Researcher: The target is a bacterial CoA-binding domain-containing protein, possibly just one domain of it. The site is a mostly helical surface, and the binder is a nanobody, numbered sequentially along its chain.

Target: MSFENPDDDTLRRLLDDIKTIAVVGLSPQPARPSFRVAQAMQGYGFRIVPVRPAVEQVLGEKAYARLDDIPFKVDLVNVFRAAEHVPAIVEQCLALHLPAIWIQEGIVHVEAAETGRAAGMTVVMDRCLLKEYIRLRTA

Starting nanobody: QVQLQESGGGLVQPGGSLRLSCAASGSISDYQQVGWYRQAPGKQREPVAISFPGDFTLYAEPVKGRFTISRDNAQNKVYLQMNSLKPEDTAVYYCWLFDVKRNRESWGQGTQVTVSS

Modelled complex:
């Protein structure tokens, strides 16, 4: 089984169209990569929705324990969880009819990524959302 | 909105070092993001290094470990230390500031860096 990320034109359209990003595994600790990426994206105007059990708030936004607890539209799911958790997160996205998932740099699960893509989701894997946003907005 | 002027570019041999400086016409303390972009002939301008609040810095993969960005708010300057330079680093380098609150960016005029034997 193989997986290829979308081309730059597809990524530009995705990034132009999304507004609300659910961040699975968003840490409340400022030094953690998940916090730094989410904070920077929030600074660019995206709504950040923290998804993490046992935390009330991150970056001034109410945190939800689970994706299915979010009571409004989510445009993109950004994943900062170990690869072993990615299949379950993809399954949740499919069950909720979520249109796009972005699996962060260093996190690779080819089977789960291809499952999401084959079911019609836009899937990005092993890329930093912030780095790609900066690269594509200035090109 | 401040005006930016780069300096420190020039011709250097492969493996050499250069330090770029960016002088701002006014305070840079209101700019949450500061950075350097570069544009090689015939290519699109690309990010090189961007500094975010909280000592968070992103580097383009080809320059990671070789380039270091820093800022001096007291002197209204931004720097790019470039070590172990390669021919593929040849480009015009632009200083960049982003005011998140006002959604405004400022660009410098650029300084040429040429890496050639």
């Amino acid at each position: 089984m193989s997986f290829e990320n979308p081309d730059d034109d597809t990524l530009r359209r995705l990034l132009d169209d999304i507004k609300t990003i659910a961040v699975v595994g968003l840490s409340p600790q400022p030094a953690r990569p998940s916090f730094r990426v989410a904070q920077a994206m929030q600074g660019y105007g995206f709504r950040i929705v923290p998804v993490r059990p046992a935390v009330e708030q991150v970056l001034g936004e109410k945190a939800y324990a689970r994706l299915d607890d979010i009571p409004f539209k989510v445009d993109l799911v950004n994943v900062f969880r170990a690869a072993e958790h990615v299949p379950a997160i993809v399954e949740q996205c499919l069950a909720l009819h979520l249109p796009a998932i972005w699996i962060q740099e260093g996190i690779v699960h080819v089977e789960a990524a291809e499952t999401g893509r084959a079911a019609g989701m836009t899937v990005v894997m092993d890329r930093c959302l912030l780095k790609e946003y900066i690269r594509l907005r200035t090109a | 909105q401040v005006q930016l002027q780069e300096s420190g570019g020039g011709l250097v041999q492969p493996g050499g070092s250069l330090r770029l400086s960016c002088a701002a016409s006014g305070s840079i303390s209101d700019y949450q993001q500061v950075g350097w972009y570069r544009q090689a002939p015939g290519k699109q301008r690309e990010p090189v290094a961007i500094s975010f609040p909280g000592d968070f810095t992103l580097y383009a993969e080809p320059v990671k470990g070789r380039f270091t960005i820093s800022r001096d708010n007291a002197q209204n300057k931004v720097y790019l230390q470039m070590n172990s330079l390669k021919p593929e680093d040849t480009a015009v380098y632009y200083c960049w500031l982003f005011d998140v609150k006002r959604n405004r960016e400022s660009w410098g005029q650029g300084t040429q860096v040429t890496v050639s034997s």

Modeller: The structures and binding outcomes here are all predictions, with no affinity measurements behind them.

Researcher: The first round is Q33F. In the binder's CDR1, Q33 hydrogen-bonds to target Y44 and lies against it. Does the substitution improve binding?

Modeller: No, it is predicted to bind worse, and no reliable pose emerges. Phenylalanine cannot supply that hydrogen bond, which may be the cost.

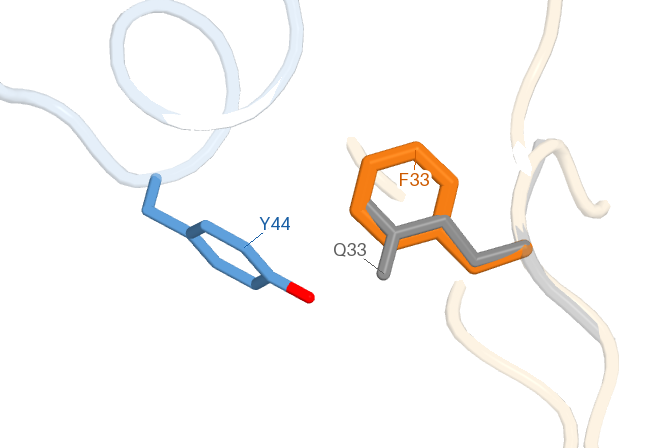
Q33F overlaid on the earlier design's pose beside target Y44, with the old side chain gray, the new one orange and target residues blue. Each close-up shows one of several predicted models, with close polar atoms joined by dashes; the text follows the consensus of the predictions, so the two can differ.

Researcher: Explain what Q33Y does at that same contact with Y44.

Modeller: It impairs predicted binding, and the placement is uncertain. Tyrosine can hydrogen-bond, so polarity alone seems insufficient. Both rings probably fit less well than the slender, flexible glutamine.

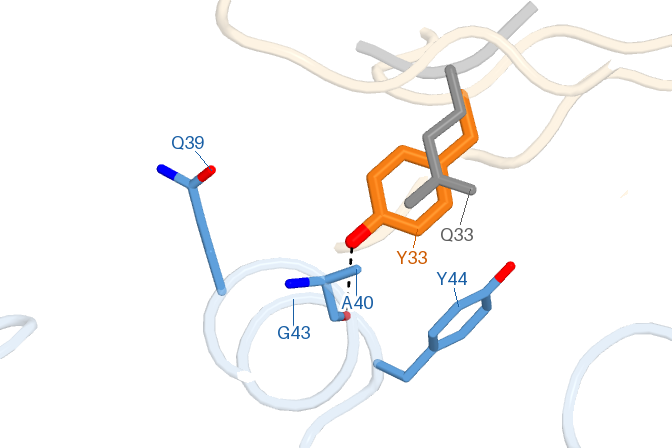
Q33Y with target Q39, A40, G43 and Y44.

Researcher: Binder I50, in CDR2, rests on target I134. How would you describe the impact of I50L?

Modeller: Negative, most likely, with no dependable binding mode. Leucine is just as large and hydrophobic but branches farther from the backbone, so shape may matter here.

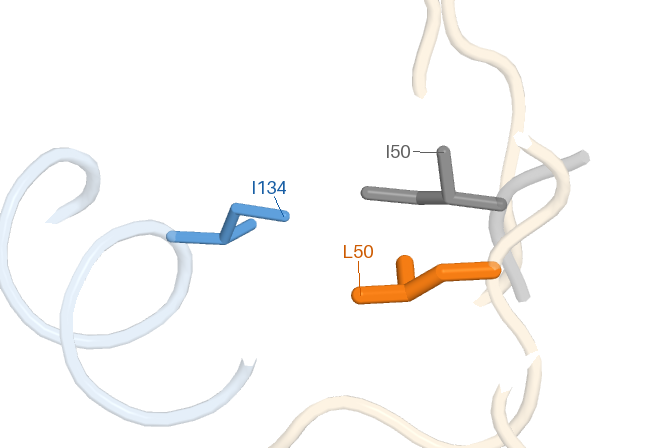
I50L near target I134.

Researcher: Binder F52, also in CDR2, contacts target A40, L130 and I134. Is F52L harmful or helpful?

Modeller: Harmful, by the prediction, which cannot place the binder with confidence. A smaller side chain probably spans this hydrophobic patch less well.

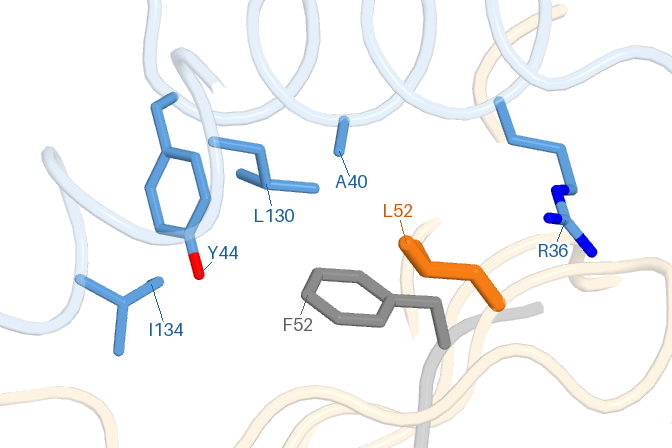
F52L among target R36, A40, Y44, L130 and I134.

Researcher: Back at the isoleucine touching target I134, should I50Y bind worse than the best design so far?

Modeller: Yes, it is expected to, and it finds no convincing pose. With both leucine and the bulkier tyrosine losing ground, I infer that isoleucine's compact shape suits this spot.

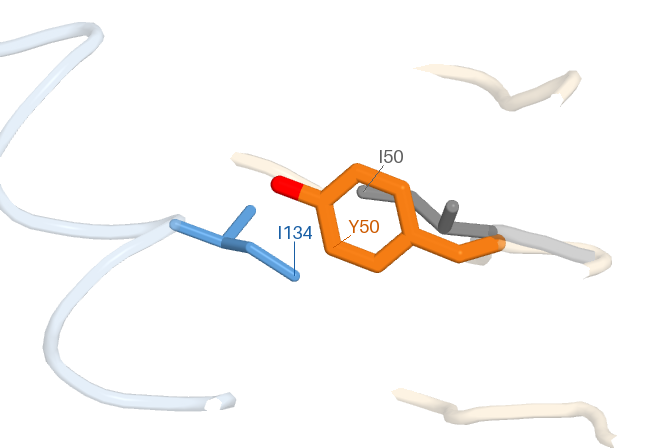
I50Y overlaid on the earlier design's pose beside target I134.

Researcher: Binder W96, in CDR3, only grazes target Y44. Is W96H tolerated without loss of affinity?

Modeller: No, predicted affinity falls and the pose is unresolved. So light a contact hardly explains that, though tryptophan might support neighbouring binder residues. The starting nanobody remains the best design so far.

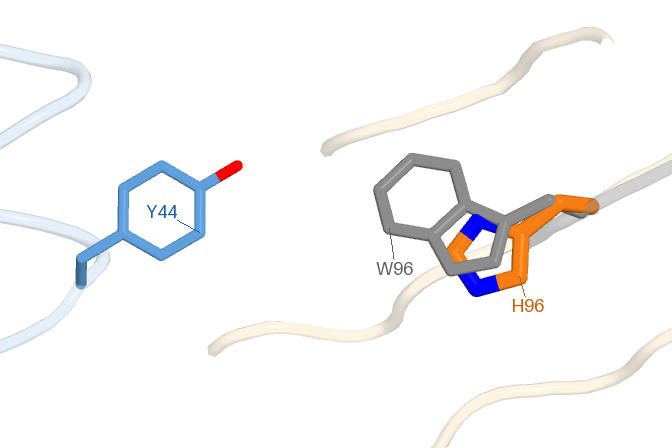
W96H near target Y44.

Researcher: Next is G54N+T57I+N103Q. In CDR2, G54 makes a backbone hydrogen bond to target R36. Neither T57 nor CDR3's N103 has a lasting target contact. Does this bind better?

Modeller: Yes, predicted binding rises sharply, and all three substitutions carry forward. N54 keeps the backbone bond, I57 still has no consistent partner, and Q103 hydrogen-bonds to the backbone of target G43. Meanwhile binder F52 loses contact with I134. Glutamine's extra reach may help, but the credit cannot be divided among the three.

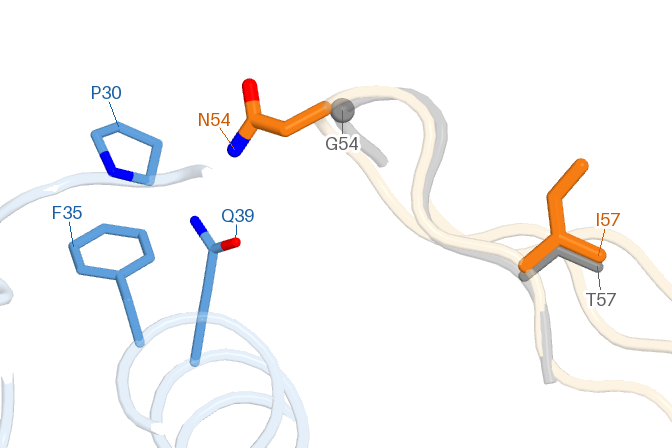
The G54N and T57I substitutions with target P30, F35 and Q39.

Researcher: Binder F52 now touches target A40 and L130, F56 in CDR2 touches R36 and L130, and F98 in CDR3 touches Y44. What does F52Y+F56L+F98R do?

Modeller: It severely impairs computed binding and leaves no credible pose. Adding a hydroxyl, removing a ring and introducing a charge could each disturb the packing, and this round cannot separate them.

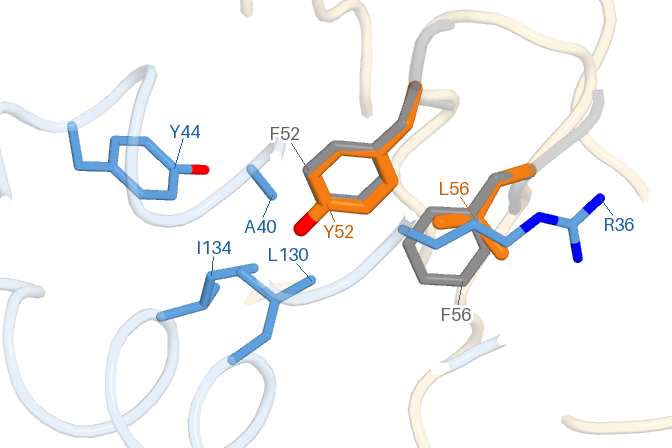
F52Y and F56L overlaid on the earlier design's pose with target R36, A40, Y44, L130 and I134.

Researcher: What is the impact of F98H alone, replacing the ring against target Y44?

Modeller: Strongly negative, most likely, and the binder's position is uncertain. Histidine is aromatic but smaller and more polar, which suggests Y44 favors a broad nonpolar partner.

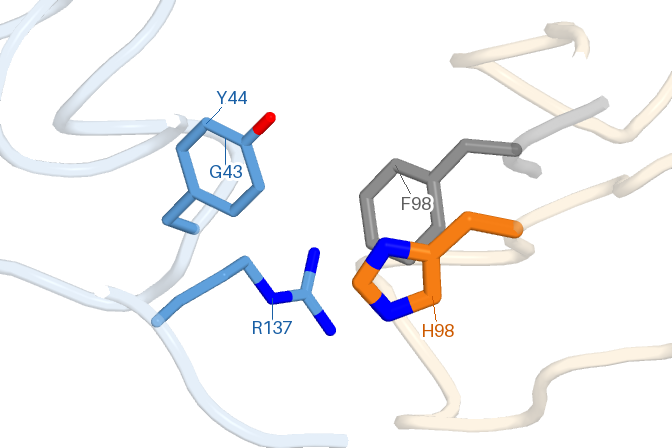
F98H with target G43, Y44 and R137.

Researcher: F52L returns, now in the best design so far, where the phenylalanine contacts target A40 and L130. Harmful or helpful?

Modeller: Harmful, according to the prediction. L52 only brushes those residues, and binder I50 loses its contact with I134. Binder W107 picks up target A139, but that apparently cannot offset the looser hydrophobic packing.

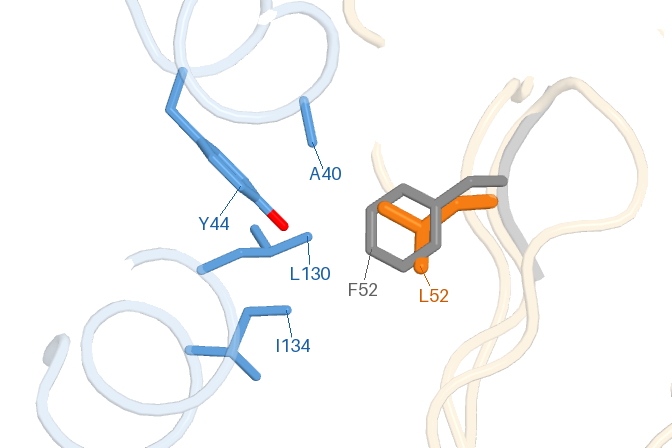
F52L among target A40, Y44, L130 and I134.

Researcher: Binder Q33 bonds to and lies against target Y44, N54 has its backbone bond to R36, and V100 in CDR3 rests on G43. Should Q33E+N54G+V100T bind worse than the best design so far?

Modeller: Yes, far worse in the prediction, with no trustworthy pose. Glutamate puts a charge beside Y44 and glycine may loosen CDR2, but no single substitution can be blamed from this round.

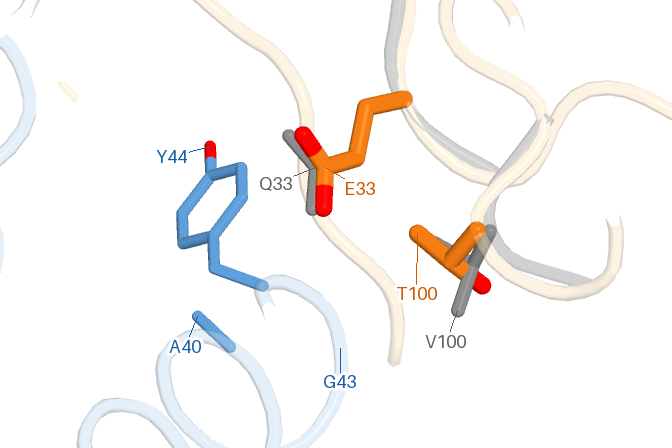
Q33E and V100T overlaid on the earlier design's pose with target A40, G43 and Y44.

Researcher: Binder F56 lies against target R36 and L130. Is F56V tolerated?

Modeller: No, much of the predicted affinity is lost, and no clear binding mode remains. A flat ring can cover both an arginine and a leucine, whereas valine is probably too short.

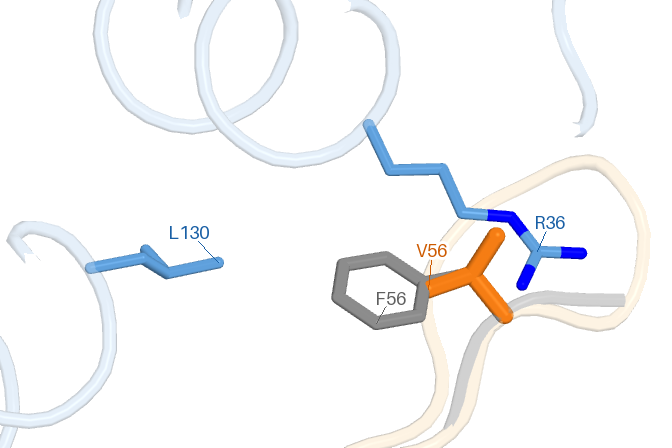
F56V overlaid on the earlier design's pose with target R36 and L130.

Researcher: In CDR2, binder D55 just brushes target R36, while F56 contacts R36 and L130. F98 contacts Y44. Does D55P+F56Y+F98A improve binding?

Modeller: No, it is expected to bind much worse and cannot be placed reliably. Alanine removes the ring against Y44, in keeping with the F98H result, but the proline's stiffness or the tyrosine's hydroxyl could also contribute.

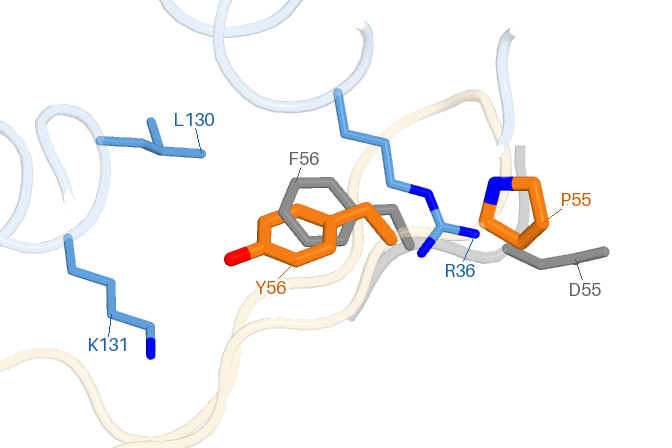
D55P and F56Y overlaid on the earlier design's pose with target R36, L130 and K131.

Researcher: Explain what V100T does on its own, where the valine rests on target G43.

Modeller: It enhances predicted binding and joins the best design so far. T100 keeps the G43 contact, binder Q103 now also lies against Y44, and binder E105 forms a salt bridge with target R137. Threonine is shaped like valine but more polar, and may let CDR3 settle differently. The earlier loss with Q33E+N54G+V100T therefore probably involves the other substitutions.

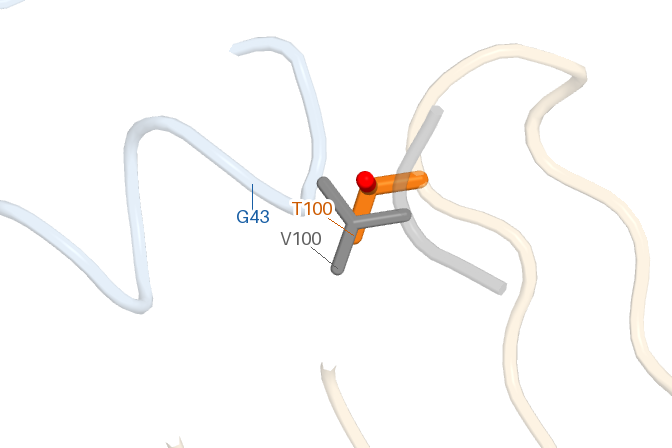
V100T beside target G43.

Researcher: How would you describe the impact of F52I, replacing the ring on target A40 and L130?

Modeller: Very negative, most likely, so it is not kept. I52 touches A40 but no longer L130, and binder N54 loses a contact it has by now with target P30. As with leucine, hydrophobicity without the ring's reach seems inadequate.

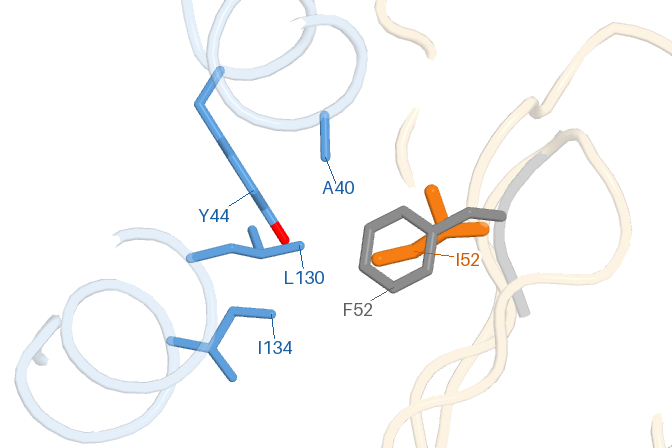
F52I among target A40, Y44, L130 and I134.

Researcher: Which design is best overall?

Modeller: G54N+T57I+V100T+N103Q, which is predicted to bind far better than the start and has a confidently modelled interface.

Final nanobody: QVQLQESGGGLVQPGGSLRLSCAASGSISDYQQVGWYRQAPGKQREPVAISFPNDFILYAEPVKGRFTISRDNAQNKVYLQMNSLKPEDTAVYYCWLFDTKRQRESWGQGTQVTVSS

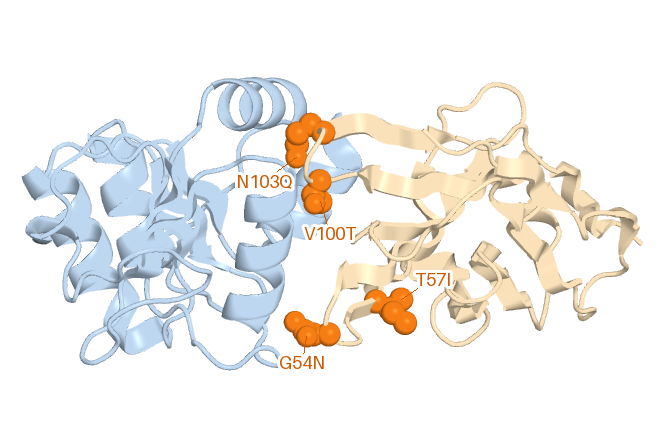
The final complex, with the target pale blue, the binder pale orange and side chains that differ from the start as orange spheres.

Researcher: What does this target want from a binder?

Modeller: The predictions favor close-fitting hydrophobic side chains over target A40, L130 and I134: isoleucine at binder position 50 and phenylalanine at 52 and 56, flanked by P47 and L58. Around target Y44, they favor glutamine at 33 for its hydrogen bond and phenylalanine at 98 for packing, with tryptophan retained at 96.

Polar residues complete the modelled interface. Binder N54 touches target P30 and, in the final design, hydrogen-bonds to Q39. T100 and Q103 meet G43, and E105 pairs with R137. Of the retained substitutions, only V100T shows a predicted benefit in isolation.

The predictions argue against rings at 33, leucine or tyrosine at 50, smaller aliphatic side chains at 52 or 56, and histidine at 96 or 98. Even conservative swaps at these positions can cost predicted binding.